Designing a minibinder against an Aquimarina DUF4440 protein

The target is a DUF4440 domain-containing protein from Aquimarina: MKNYFLLLLLVTGSVFSQNANTLKKTALRDAKATSKASVDRNLSQMLKYTHPNIFDAFGQEQLMETMNDNFRTMDAQNIKVKKSKIEEVAELKKEGKEYRCLIKNTVEMDFSGRSVVIKGSLFGFYDSKKSQWYFVESNKLLDDPDTQKLFPNFKTDIEIPLDEHIAEN

The starting design is a 68-residue minibinder: SSFFFPYELDAIAERLFFILKEMVRDGDPPSEIVDIAEETLSFLDSFPTDFPEMRAKAEAIRDAAKAQ

Backbone model:
Amino acid sequence: MKNYFLLLLLVTGSVFSQNANTLKKTALRDAKATSKASVDRNLSQMLKYTHPNIFDAFGQEQLMETMNDNFRTMDAQNIKVKKSKIEEVAELKKEGKEYRCLIKNTVEMDFSGRSVVIKGSLFGFYDSKKSQWYFVESNKLLDDPDTQKLFPNFKTDIEIPLDEHIAEN
Amino acid sequence: SSFFFPYELDAIAERLFFILKEMVRDGDPPSEIVDIAEETLSFLDSFPTDFPEMRAKAEAIRDAAKAQ
Repeated sequence: MKNYFLLLLLVTGSVFSQNANTLKKTALRDAKATSKASVDRNLSQMLKYTHPNIFDAFGQEQLMETMNDNFRTMDAQNIKVKKSKIEEVAELKKEGKEYRCLIKNTVEMDFSGRSVVIKGSLFGFYDSKKSQWYFVESNKLLDDPDTQKLFPNFKTDIEIPLDEHIAEN
Repeated sequence: SSFFFPYELDAIAERLFFILKEMVRDGDPPSEIVDIAEETLSFLDSFPTDFPEMRAKAEAIRDAAKAQ
């Protein structure tokens, strides 16, 4: 009985430590997956990481049509993504009953021969049932009325940095 | 209007307008500022959603550069 109790405590402690590491690893995995989906224009994979509040508000058909319209507009205006990189999990914590994170990323875009580097971030929401993260552009949670309508009373102690735009000549 | 990934049309419009503001700050040639301002306005015209504040600022920059 005592030996099983000590063994249980050791295993339980190791599992809790691995779960914290696992949350960071799955946040990186899923952030990279949604970033790659956007670059590859893989709509079904983009929808996989779309937050349920957004998915439920618009539905699959409208979201896919909006994504396609967005890509067609980029093509018509000769706008390209040159690079997209997930840099780090800057913060990960539990807020209320939900694990959340801030992912820093870097995107390089070309606008008809003029390059801009965007140092931005994704705000992550963990779904423990699916062992999966959903992401929203972090600054949209702060300053976009349409996003704020879908996340009513949203508050976080996670620091959301403002996006930085850097011209590359 | 907002759609939550890094290449949403409103995010793209902000990046075009950032380029335009940088050119003005850097004192780029007025003819080049006009060209980029008109490109920005053409991009804004391609949306069903209106960006009235950004459009007005891009028009003001274009008109000021044309006057030089």

The binder's opening loop lies against target residues including M46, N70, M74 and K140. Its first helix crosses a largely hydrophobic sheet around target F111, V116 and H165, and its second reaches target Q77, S112 and R114. All structures and binding changes here are computed, not measured. Each step alters the incumbent, the best design so far.

What happens when binder E8, salt-bridged to target K140, and binder R15, resting on target M109, F111, I118 and H165, undergo E8→L and R15→D? Predicted binding is greatly reduced. The binder cannot be placed reliably, and this step alone cannot separate the substitutions.

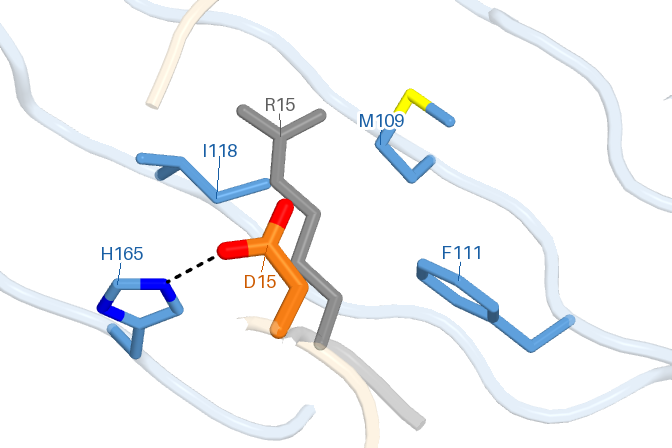
R15→D beside target M109, F111, I118 and H165, with the old side chain gray, the new one orange and target residues blue. Only one of the repeated predictions is pictured each time, with dashes for its possible hydrogen bonds; the text counts only contacts that most of the models share.

How does E8→L fare alone, replacing only the partner of target K140? Predicted affinity again decreases sharply, with no dependable placement. Leucine cannot pair with lysine's charge, which suggests that the salt bridge anchors the loop.

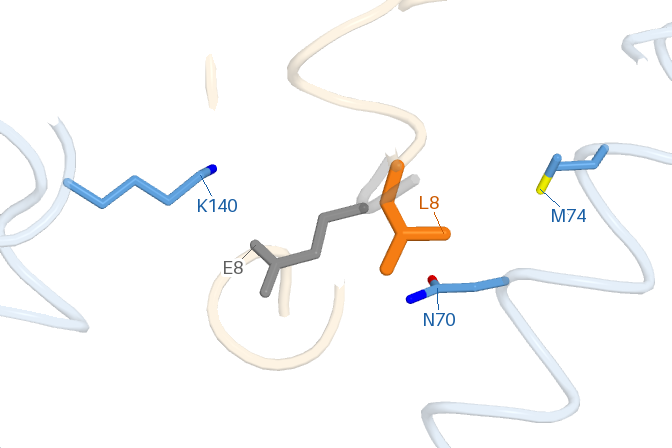
E8→L near target N70, M74 and K140.

What about F3→M, where the binder has no consistent contact, with R15→I over the target's sheet? Predicted binding is essentially unchanged, so the starting design stays. M3 meets target D146 and T147, while I15 covers target F111, V116, I118 and H165. Position 15 may rely more on hydrocarbon packing than on positive charge.

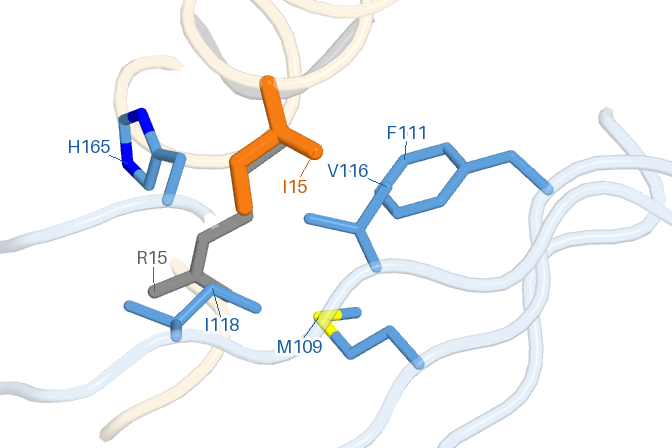
R15→I beside target M109, F111, V116, I118 and H165.

Binder F5 rests against target M46 and N70, so what does F5→G do? The calculation favors it, and it becomes the incumbent. G5 only grazes target E137, but binder F4, P6 and Y7 gain target T66, V81 and M46, respectively, as Y7 leaves target M109. Flexible glycine may let its neighbors settle better.

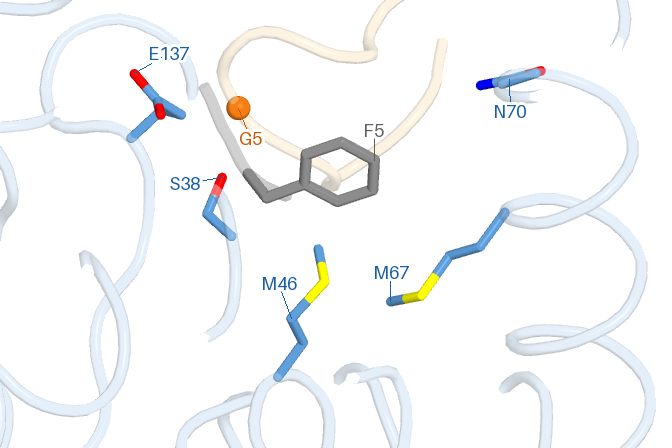
F5→G among target S38, M46, M67, N70 and E137.

What follows from I12→N, where the binder's first helix touches target M74, I79 and F111? Predicted affinity increases, and the substitution is kept. N12 retains only F111, while binder P6 gains target M109 and binder F18 loses target V116. These contacts do not readily explain why a polar residue suits this hydrophobic patch.

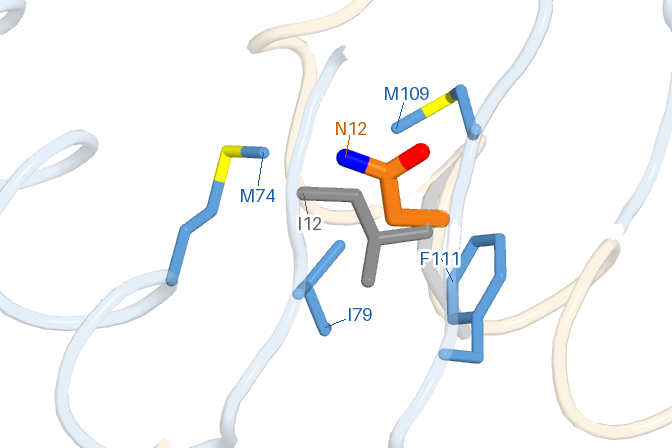
I12→N beside target M74, I79, M109 and F111.

Binder L16 leans on target F111; does L16→I matter? Predicted binding is reduced, so leucine stays. I16 still touches F111, though binder Y7 loses target M46. Isoleucine branches nearer the backbone, but the local contacts show no clear cause.

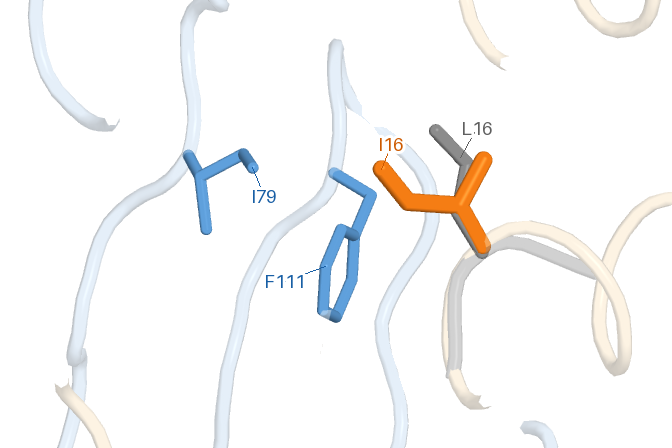
L16→I near target I79 and F111.

What does F47→L do at a binder loop position without lasting target contact? The variant is expected to be a stronger binder and is carried forward. L47 has no lasting contact either, so the interface leaves this unexplained.

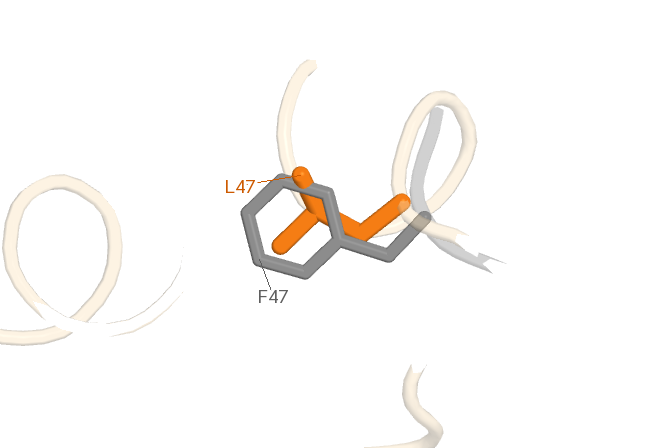
F47→L, with no target residue close enough to draw.

Binder E39 hydrogen-bonds to target S112, so how does E39→A compare? Predicted affinity holds about level, and the incumbent stands. A39 merely brushes target Q77 and S112, while binder S42 gains a hydrogen bond to Q77, possibly compensating.

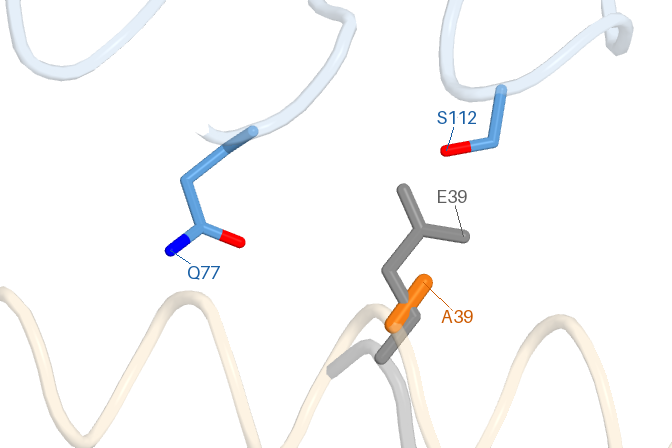
E39→A beside target Q77 and S112.

What comes of P6→S and F18→R, where binder P6 covers target V81, V107 and M109 and binder F18 covers target H165, I166 and A167? The pair is disfavored by the calculation and dropped. S6 makes only glancing contacts, and R18 keeps just H165. Lost nonpolar packing is the likely cost, though either substitution could be responsible.

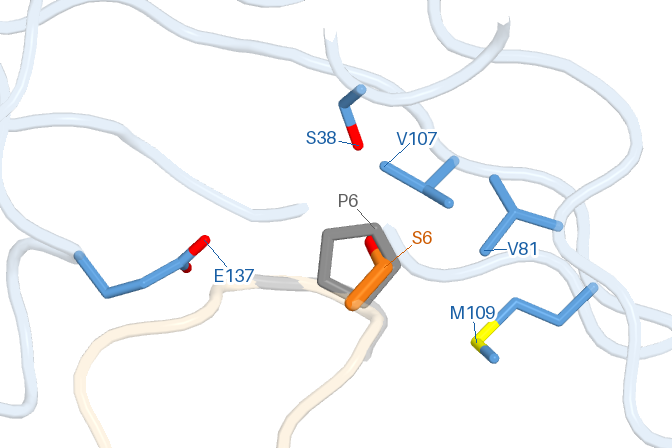
P6→S among target S38, V81, V107, M109 and E137.

Binder Y7 hydrogen-bonds to the backbone of target S38 and sits among target R41, M46, F71, M74 and V81. What if Y7→F accompanies P6→L on the neighboring sheet patch? Predicted binding hardly changes, and neither is kept. L6 holds target V81 and V107, while F7 loses the hydroxyl's hydrogen bond but fills much the same pocket. Preserving hydrophobic packing may be enough here.

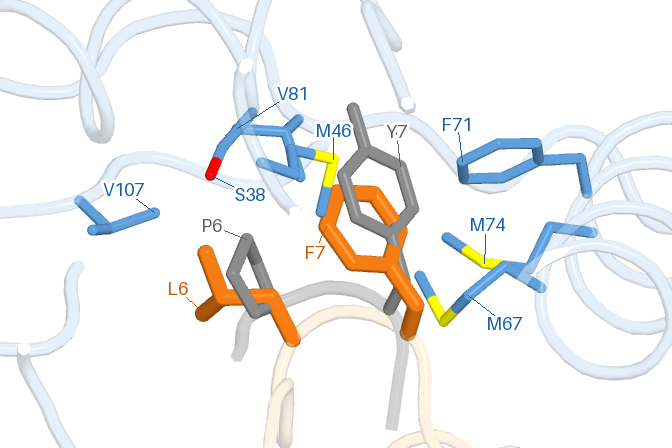
Y7→F and P6→L among target S38, M46, M67, F71, M74, V81 and V107.

How do E8→D, at the salt bridge to target K140, and D26→R, in light contact with target N169, fare together? Predicted binding is improved, and both join the incumbent. D8 keeps the bridge, R26 skims target A167 and N169, and binder S2 and G5 gain backbone hydrogen bonds to target K140 and E137, respectively. The shorter acid may draw the loop closer, but neither substitution is tested alone.

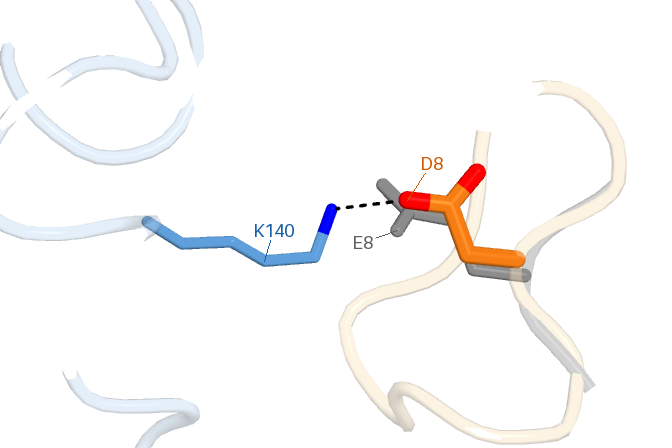
E8→D beside target K140.

Binder I19 spans target F111, R114 and V116; what does I19→V change? The calculation has no clear preference, so isoleucine remains. V19 touches only R114, and binder F18 loses its contact with target V116. A modest trim appears tolerable here.

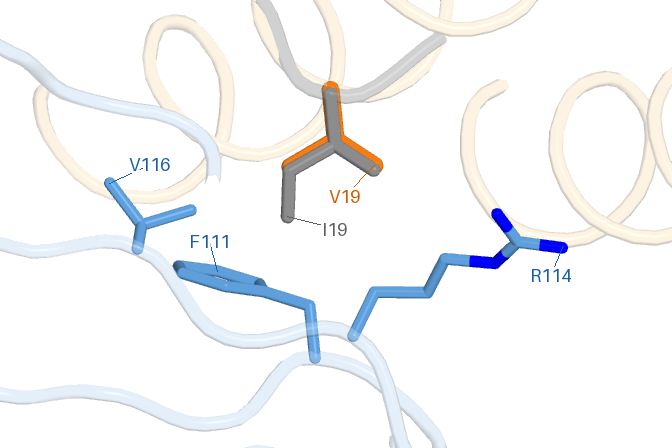
I19→V near target F111, R114 and V116.

And F18→A, which removes the binder ring lying across target V116, H165, I166 and A167? This is expected to be a weaker binder and is set aside. A18 scarcely reaches H165, and contacts in the opening loop also shift. Together with the earlier arginine variant, this suggests that the patch prefers a broad hydrophobic side chain.

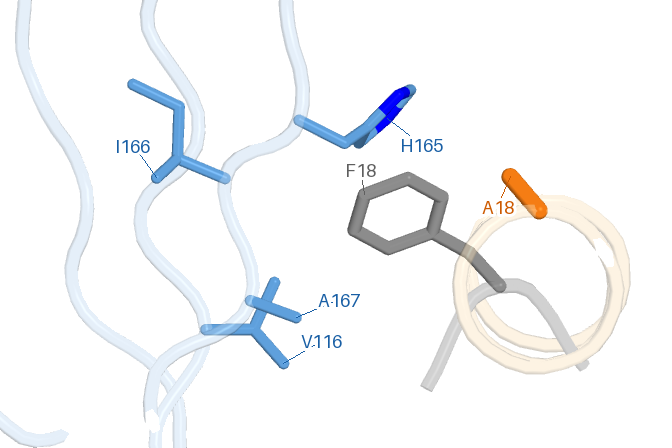
F18→A beside target V116, H165, I166 and A167.

How does L16→I, against target F111, fare in the present incumbent? Predicted affinity is about the same this time, and leucine is retained. I16 keeps F111 while the opening loop trades contacts. The earlier penalty apparently depends on the surrounding design.

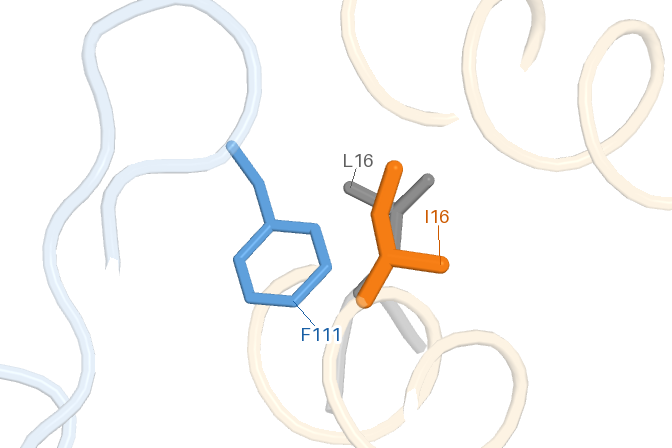
L16→I beside target F111.

Binder S2 hydrogen-bonds through its backbone to target K140, so what does S2→R bring? Predicted binding is effectively unchanged, and serine stays. R2 keeps that bond and forms salt bridges with target D144 and D146, but repulsion from nearby K140 may offset them.

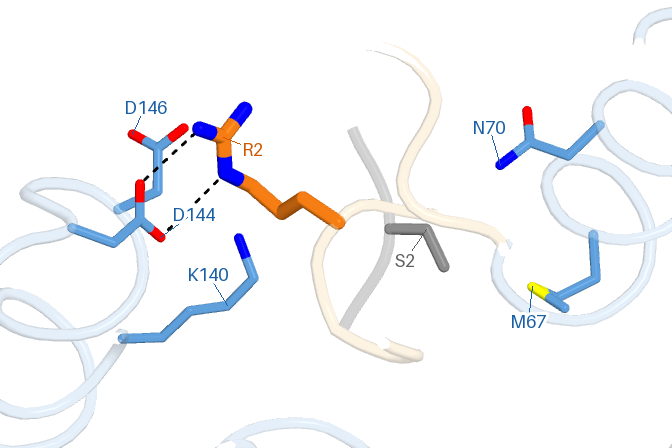
S2→R near target K140, D144 and D146.

What about D35→R, at a position in the binder's second helix with no regular target contact? Predicted affinity increases, making this the incumbent. R35 hydrogen-bonds to the backbone of target S112, and binder E39 now nestles against S112. Arginine's reach seems to outweigh its proximity to the positive target R114.

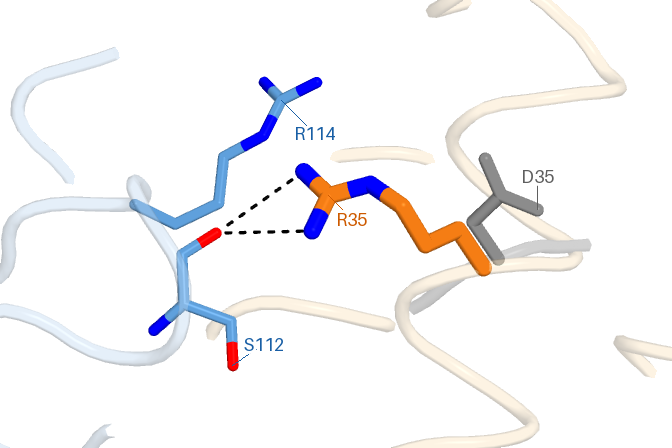
D35→R beside target S112 and R114.

Binder D8 pairs with target K140; how does D8→W compare? The calculation disfavors it, so aspartate remains. W8 lies against K140 and hydrogen-bonds to target E137. Binder D10 takes up a salt bridge to K140 but also sits near the negative target D144. This arrangement seems a poor replacement for an acid at position 8.

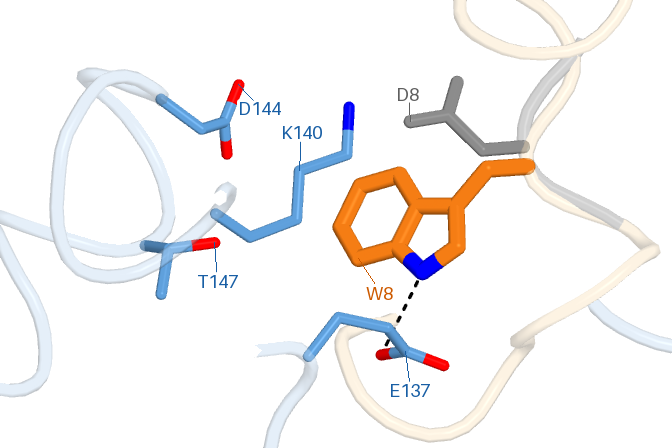
D8→W among target E137, K140, D144 and T147.

With binder R35 in place, what does L16→I do at target F111? Predicted binding is about unchanged, and the incumbent stands. I16 touches F111 as leucine does, offering no evident advantage.

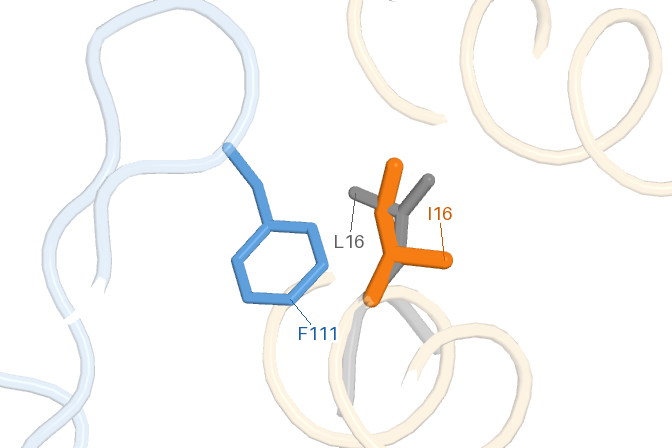
L16→I next to target F111.

The best design overall carries F5→G, E8→D, I12→N, D26→R, D35→R and F47→L, and its predicted binding is greatly improved over the start: SSFFGPYDLDANAERLFFILKEMVRRGDPPSEIVRIAEETLSFLDSLPTDFPEMRAKAEAIRDAAKAQ

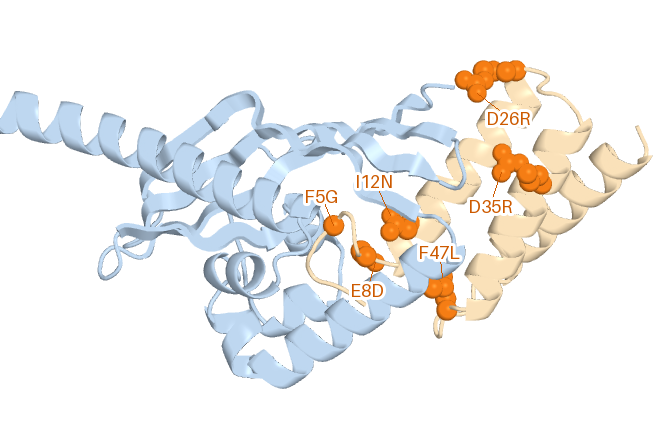
The final complex, with the target pale blue, the binder pale orange and side chains that differ from the start as orange spheres.

Against this target, the predictions favor an acid at binder position 8 for target K140, glycine at 5, a nonpolar residue at 6 and an aromatic ring at 7 among target M46, F71 and M74. Along the first helix they favor phenylalanine at 18 and hydrocarbon contact from 15, 16 and 19 around target F111, with some latitude in shape. Arginine at 35 suits the backbone of target S112. Asparagine at 12 and leucine at 47 are favored for unclear reasons, and arginine at 26 is supported only alongside D8. The predictions argue against replacing the acid at 8 with a hydrophobic residue, shrinking 18 to alanine, or making 6 and 18 polar together.